The nanobody covered a largely hydrophobic surface of the DUF2922 domain-containing protein from Pediococcus, formed by one face of a helix, the loop after it and the neighbouring strands. Every structure and outcome here came from a prediction model, and none from a laboratory measurement.

Target sequence: MKQLDMEFVSSLGKVRHIKLKYVNDGLEPAAVKSAMTQLADLKLFVKDDEELYAKPQAAKYIETINTPLFDDEAVKA

Starting nanobody: QLQLVESGGGLVQAGGSMRLSCAASRNIADMPAGWHRQAPGKQRELVAKIDDKGTYYADSVKGRFTISRDNTKNTVYLQMNSLKVEDTAVYYCAAFDFHPLRGYWGQGTQVTVSS

Folding the sequences together gives this model.
């Protein structure tokens, strides 16, 4: 299972994340950076005078791999 | 693709009211949406936003402006009351779609408040 983790620096210098589940894992880096820049430019996420997602900093896919050690009742596919 | 088209702008006297509409070409109920404005020689500023968690207003418009939306018409509204000359600006509708990741701006509508 992969999720896209988009990291921003807020207008107050704090690290903020947007994580999206069930995303296409084929997005090109330039497309992700462009989308993050568009989000930052829209300034739609302001709380207490802080622009939460002011500057794109990083993005990554996070993949969780489950390695079963024990399962008393396996589910038939 | 999503298109955002603003309407309702024009000339209004100070103290008056005006309602802006932002018509979307498709359903935007799951998208954060908002209004920005840019006065001549000024930076563009967020005026109001609406999402599934509520609304936000800039301090300069609190109590005078109200954002709302009608998801059956794919339209976001900005009701502007007690207008001031300082509210004169081009008003832009904006929305961000997380699936796929993309931001959208309208072309803007001019609001001019005369004294």
């Amino acid at each position: 299972m992969k999720q896209l983790d988009m990291e921003f620096v807020s207008s107050l210098g704090k690290v903020r994340h947007i994580k999206l589940k069930y995303v296409n894992d084929g997005l090109e880096p330039a497309a992700v950076k462009s989308a993050m820049t568009q989000l930052a430019d829209l300034k739609l996420f302001v709380k207490d005078d802080e622009e939460l997602y002011a500057k794109p900093q990083a993005a990554k896919y996070i993949e969780t791999i489950n390695t079963p050690l024990f399962d008393d009742e396996a589910v038939k596919a | 693709q999503l298109q955002l088209v603003e309407s309702g702008g024009g000339l209004v006297q100070a103290g008056g009211s005006m309602r802006l509409s932002c018509a979307a070409s498709r359903n935007i109920a799951d998208m954060p949406a908002g209004w920005h404005r840019q006065a001549p020689g000024k930076q563009r500023e967020l005026v109001a936003k609406i999402d599934d968690k509520g609304t936000y207003y800039a301090d300069s418009v609190k109590g005078r402006f109200t954002i709302s939306r009608d998801n059956t018409k794919n339209t976001v509204y900005l009701q502007m009351n007690s207008l001031k000359v300082e509210d004169t600006a081009v008003y832009y509708c904006a929305a961000f779609d997380f699936h796929p990741l993309r931001g959208y701006w309208g072309q803007g509508t001019q609001v001019t408040v005369s004294s």

Residues were numbered sequentially along each chain, not by an antibody scheme. Each step mutated the template, the best binder up to that point, which changed only when a variant improved on it.

Step 1 changed phenylalanine 98 to leucine and leucine 101 to aspartate. According to the prediction, the variant bound far worse than the template. In the binder's CDR3, Phe98 had rested against target Ile18, Leu20, Leu39 and Phe45, and Leu101 against target Met6, Leu20 and Ala35. The variant could not be placed reliably; losing a ring or bringing charge into this nonpolar patch may have been responsible.

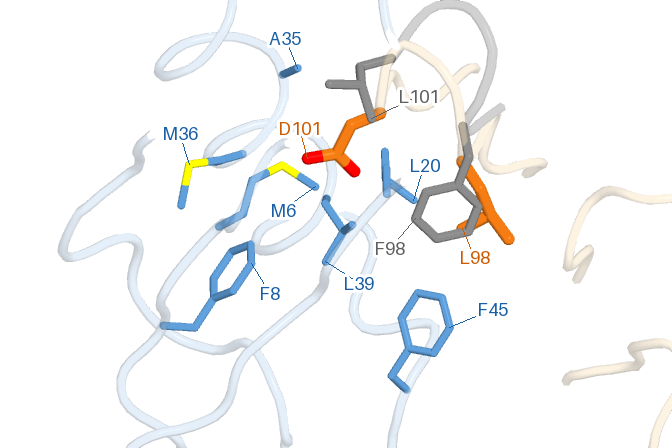
Phenylalanine 98 to leucine and leucine 101 to aspartate, overlaid on the earlier pose, with old side chains gray, new ones orange and target residues, including Leu20 and Phe45, blue. Only one of the repeated predictions is pictured each time, with dashes for its possible hydrogen bonds; the description keeps to bonds found in a majority of the models.

In step 2, proline 32 to alanine was predicted to be roughly binding-neutral. Either CDR1 residue touched target Phe45, suggesting that a small nonpolar side chain sufficed.

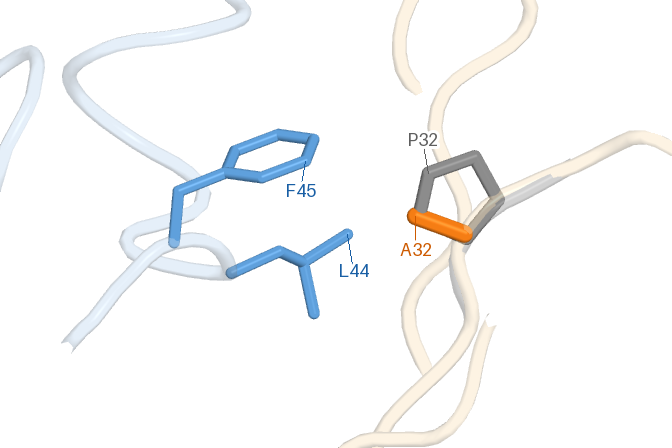
Proline 32 to alanine beside target Leu44 and Phe45.

Bearing alanine 33 to serine and phenylalanine 96 to tyrosine, the step 3 binder was predicted to bind more strongly and became the template. Its residue 33 only grazed target Leu44, before and after. In CDR3, Tyr96 kept the ring's contacts with target Gln38, Leu39 and Leu42 and added a hydrogen bond to the backbone of Ala35. That bond plausibly helped, although neither mutation was tested alone.

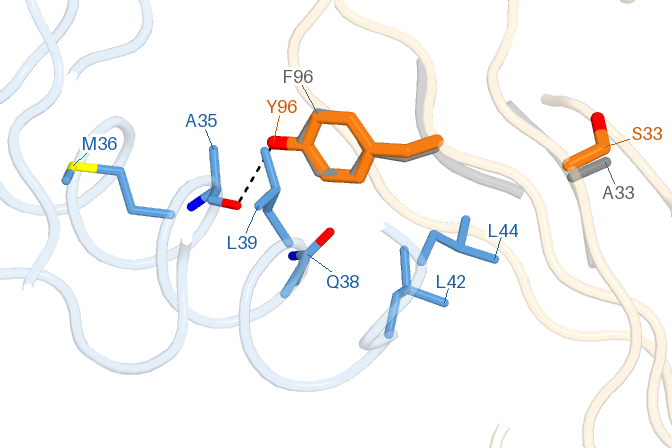
Alanine 33 to serine and phenylalanine 96 to tyrosine near target Ala35, Leu39 and Leu44.

The step 4 variant, serine 33 to lysine with leucine 101 to arginine, was modelled as sharply affinity-lowering. No dependable binding arrangement emerged. Long, charged side chains probably suited the surroundings poorly, near target Leu44 for the first and Met6, Leu20 and Ala35 for the second.

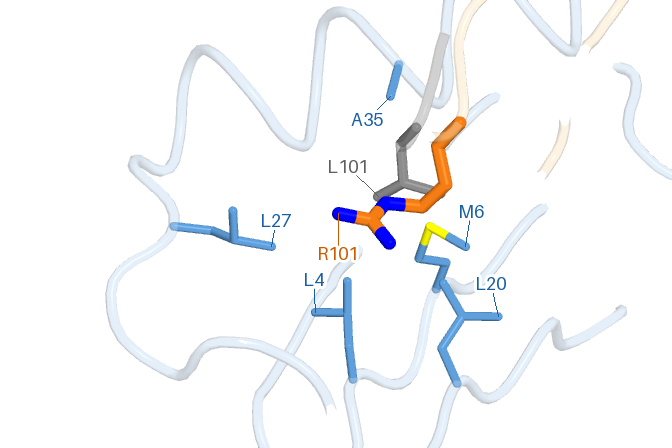
Leucine 101 to arginine among target Met6, Leu20 and Ala35.

Step 5, proline 100 to tyrosine, gave an improvement in computed binding and was carried forward. Neither CDR3 residue held a lasting contact with the target, and binder Leu101 lost its contact with target Leu20. The contacts did not explain the gain.

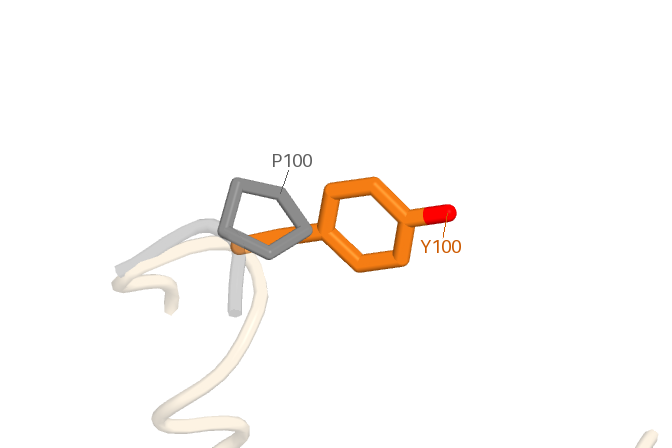
Proline 100 to tyrosine, with no target residue close enough to draw.

Step 6 combined proline 32 to alanine with alanine 95 to methionine. In the prediction, this variant bound better than the template and replaced it. Binder residue 32 still met target Phe45, while residue 95 in CDR3 still only brushed target Leu42 and Leu44. The neutral result of step 2 hinted at a role for Met95, but it came from an earlier template, and the contacts showed no cause.

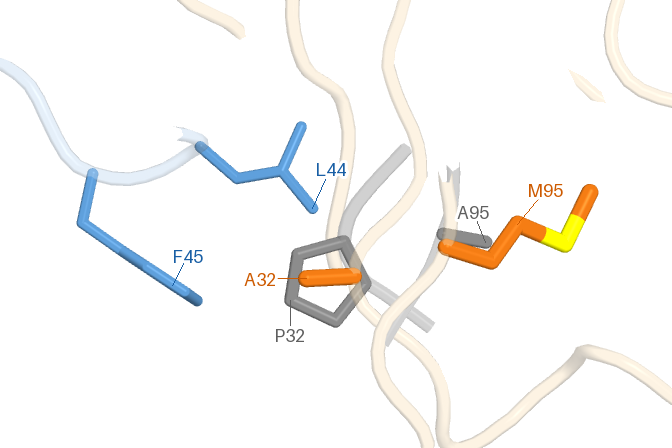
Proline 32 to alanine and alanine 95 to methionine near target Leu44 and Phe45.

In step 7, arginine 102 to threonine was about neutral for predicted binding. Both CDR3 residues lay at the fringe of target Gln38, so the charge seemed to contribute little.

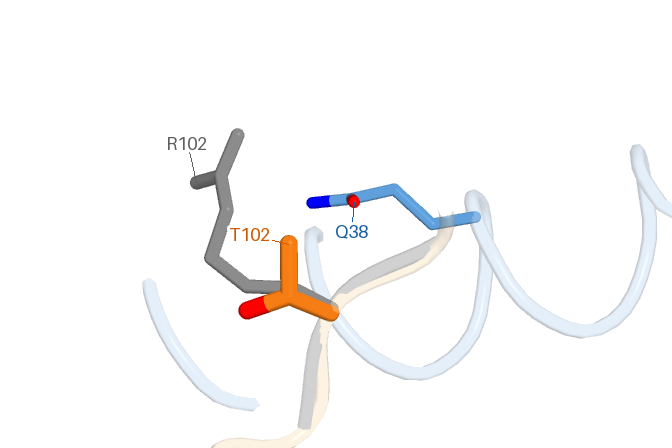
Arginine 102 to threonine beside target Gln38.

With tyrosine 56 to phenylalanine and methionine 95 to phenylalanine, the step 8 binder was expected to bind less strongly. Its CDR2 residue 56 stayed against target Val46, and its residue 95 remained marginal to target Leu42 and Leu44. Binder His36 gained a contact with target Leu44. None of this accounted for the decline.

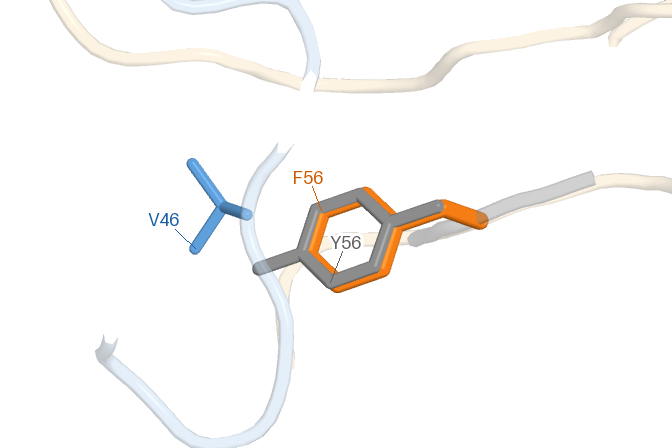
Tyrosine 56 to phenylalanine beside target Val46.

Step 9, leucine 101 to valine, was computed to lower affinity greatly. The template's leucine touched target Ala35, whereas valine touched Met6 and Leu20 as well, so lost contacts were not the explanation. The shorter, beta-branched side chain may have fitted the patch or the CDR3 backbone less well.

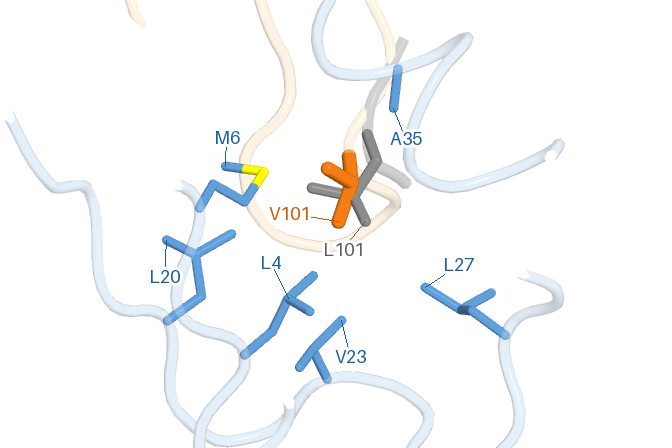
Leucine 101 to valine among target Met6, Leu20 and Ala35.

Taking on tyrosine 56 to phenylalanine alone, in step 10, produced essentially no change in predicted binding. Either ring lay against target Val46, making the hydroxyl appear dispensable. This pointed to binder Phe95, alone or in combination, as the source of the loss in step 8.

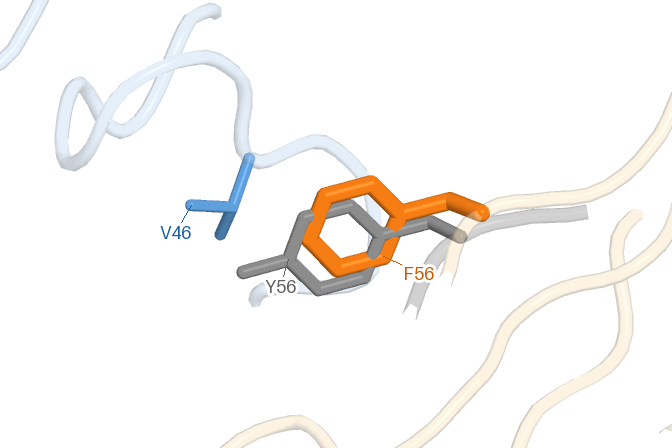
Tyrosine 56 to phenylalanine next to target Val46.

Step 11 changed glycine 34 to methionine, and the variant was predicted to bind far worse than the template. The CDR1 glycine had scarcely reached target Leu44, whereas methionine pressed against Leu42 and Leu44. Binder His36, Lys49 and Phe98 also gained interactions there, but binder Ala32 lost target Phe45, and binder Leu46 lost target Leu44 and Val46. The added bulk apparently shifted how the target loop sat on the nanobody.

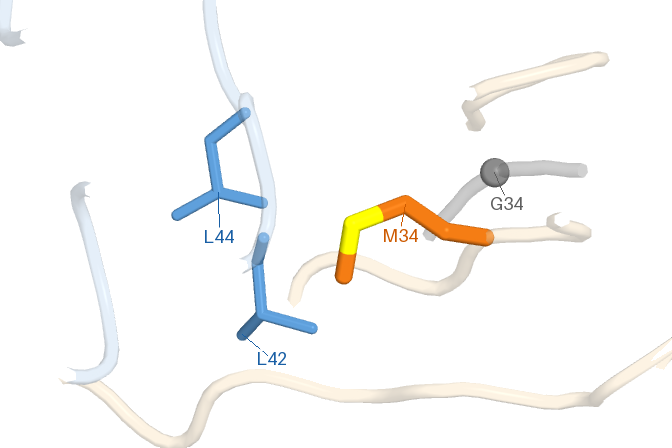
Glycine 34 to methionine beside target Leu42 and Leu44.

In step 12, leucine 101 to isoleucine with glycine 103 to asparagine was a large loss for modelled binding. Binder Leu101 had contacted target Ala35, and the backbone of Gly103 had hydrogen-bonded to target Gln38. The variant's placement was uncertain. Beta-branching at 101 or a new side chain at 103 could have disturbed the approach of CDR3 to the helix.

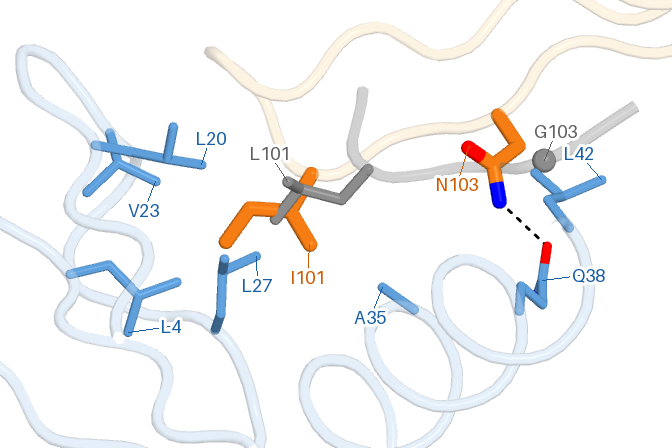
Leucine 101 to isoleucine and glycine 103 to asparagine near target Leu20, Ala35 and Gln38.

Carrying tyrosine 56 to proline and tyrosine 96 to tryptophan, the step 13 binder was predicted to bind much less strongly. Proline gave up the contact with target Val46. Tryptophan lay along the target helix and reached Phe45 but lacked the hydrogen bond to Ala35, and binder Phe98 lost target Leu39. Either the missing CDR2 ring or the enlarged CDR3 ring could have been costly.

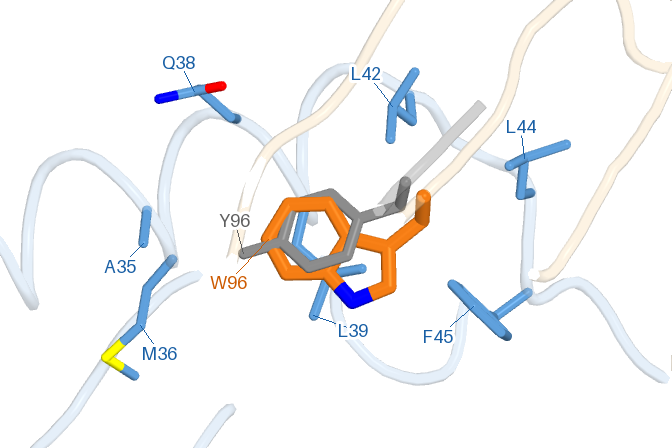
Tyrosine 96 to tryptophan among target Ala35, Leu39, Leu42 and Phe45.

The step 14 variant, arginine 102 to serine with glycine 103 to tyrosine, was modelled as strongly affinity-lowering. Both positions had bordered target Gln38, and no trustworthy complex was obtained. Since position 102 had tolerated threonine, crowding from a ring at 103 seemed the likelier cause, though it was not isolated.

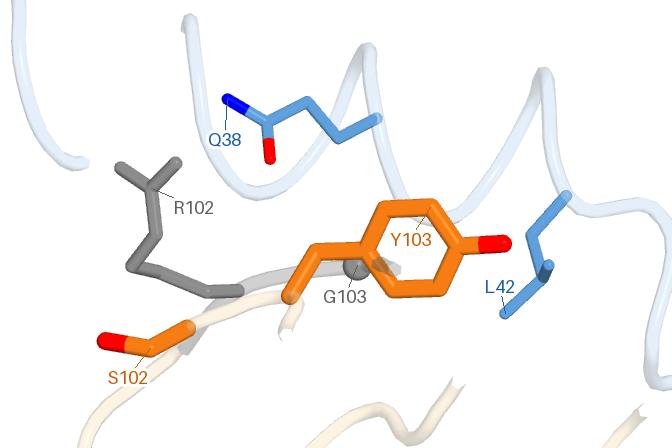
Arginine 102 to serine and glycine 103 to tyrosine near target Gln38 and Leu42.

In step 15, leucine 101 to phenylalanine with arginine 102 to alanine resulted in a large loss of predicted binding. Beyond target Ala35, the ring reached Leu4, Leu20, Val23 and Leu27, while alanine, like arginine, only skimmed Gln38. The broader contact left the loss unexplained, although the ring may have been an awkward fit.

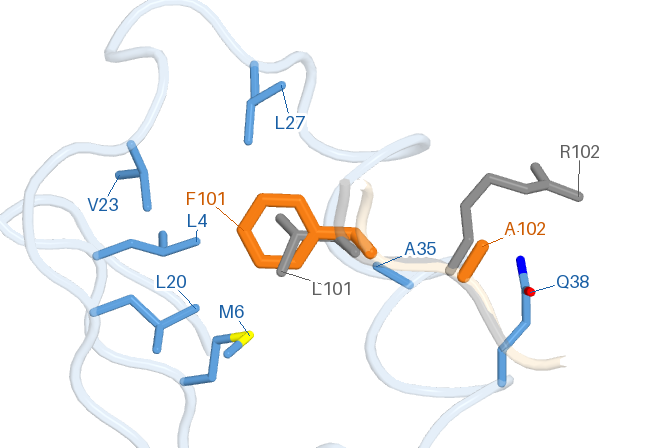
Leucine 101 to phenylalanine and arginine 102 to alanine near target Leu4, Leu20, Leu27 and Gln38.

Step 16 reverted alanine 32 to proline and tyrosine 96 to phenylalanine. By the prediction, the variant bound worse than the template. Proline retained target Phae45 and phenylalanine retained the helix packing, but the hydrogen bond to target Ala35 disappeared. Together with steps 2 and 3, this supported a contribution from the tyrosine hydroxyl.

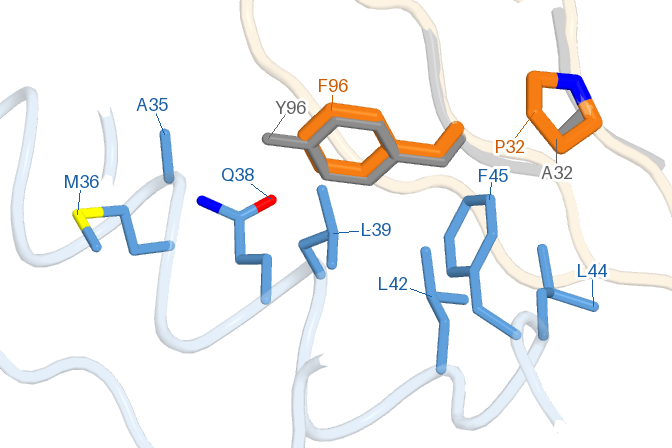
Alanine 32 to proline and tyrosine 96 to phenylalanine near target Ala35, Leu39 and Phe45.

In step 17, tyrosine 96 to isoleucine with glycine 103 to asparagine was a heavy loss for computed binding. Both original residues had hydrogen-bonded to the target helix, at Ala35 and Gln38 respectively. The variant found no well-defined position, perhaps because these anchors and the ring's packing were disrupted.

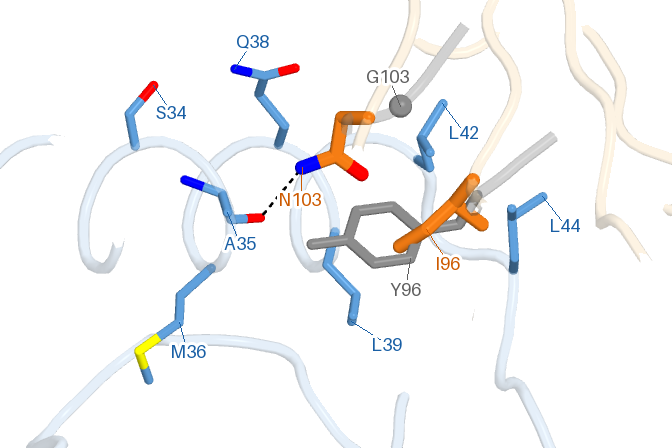
Tyrosine 96 to isoleucine and glycine 103 to asparagine near target Ala35, Gln38 and Leu42.

The best design overall came from step 6 and carried proline 32 to alanine, alanine 33 to serine, alanine 95 to methionine, phenylalanine 96 to tyrosine and proline 100 to tyrosine. It was predicted to bind far better than the starting nanobody, and its interface was modelled with moderate confidence.

Final nanobody: QLQLVESGGGLVQAGGSMRLSCAASRNIADMASGWHRQAPGKQRELVAKIDDKGTYYADSVKGRFTISRDNTKNTVYLQMNSLKVEDTAVYYCAMYDFHYLRGYWGQGTQVTVSS

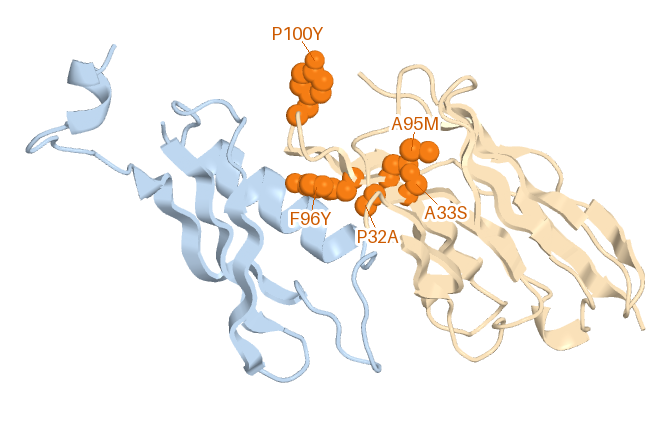
The final complex, with the target pale blue, the binder pale orange and side chains that differ from the start as orange spheres.

The predictions favored a binder that met the target's helix and strands with closely fitted CDR3 residues: Tyr96 for ring packing and a hydrogen bond, aromatic Phe98 across the hydrophobic patch, leucine at 101, and glycine at 103 with its backbone bonded to target Gln38. At the helix end and loop, they favored a small nonpolar binder residue at 32, glycine at 34 and an aromatic ring at 56, supported by binder His36, Leu46, Lys49 and Trp105, which were never varied. Binder Ser33, Met95 and Tyr100 came with gains but had no clear contact role.

The predictions argued against bulk at binder position 34 and probably against phenylalanine at 95. Every variant that replaced Leu101 or Gly103, or put tryptophan or isoleucine at 96, fared far worse, though most carried a second mutation. On this surface, fit appeared to matter more than additional hydrophobic contact.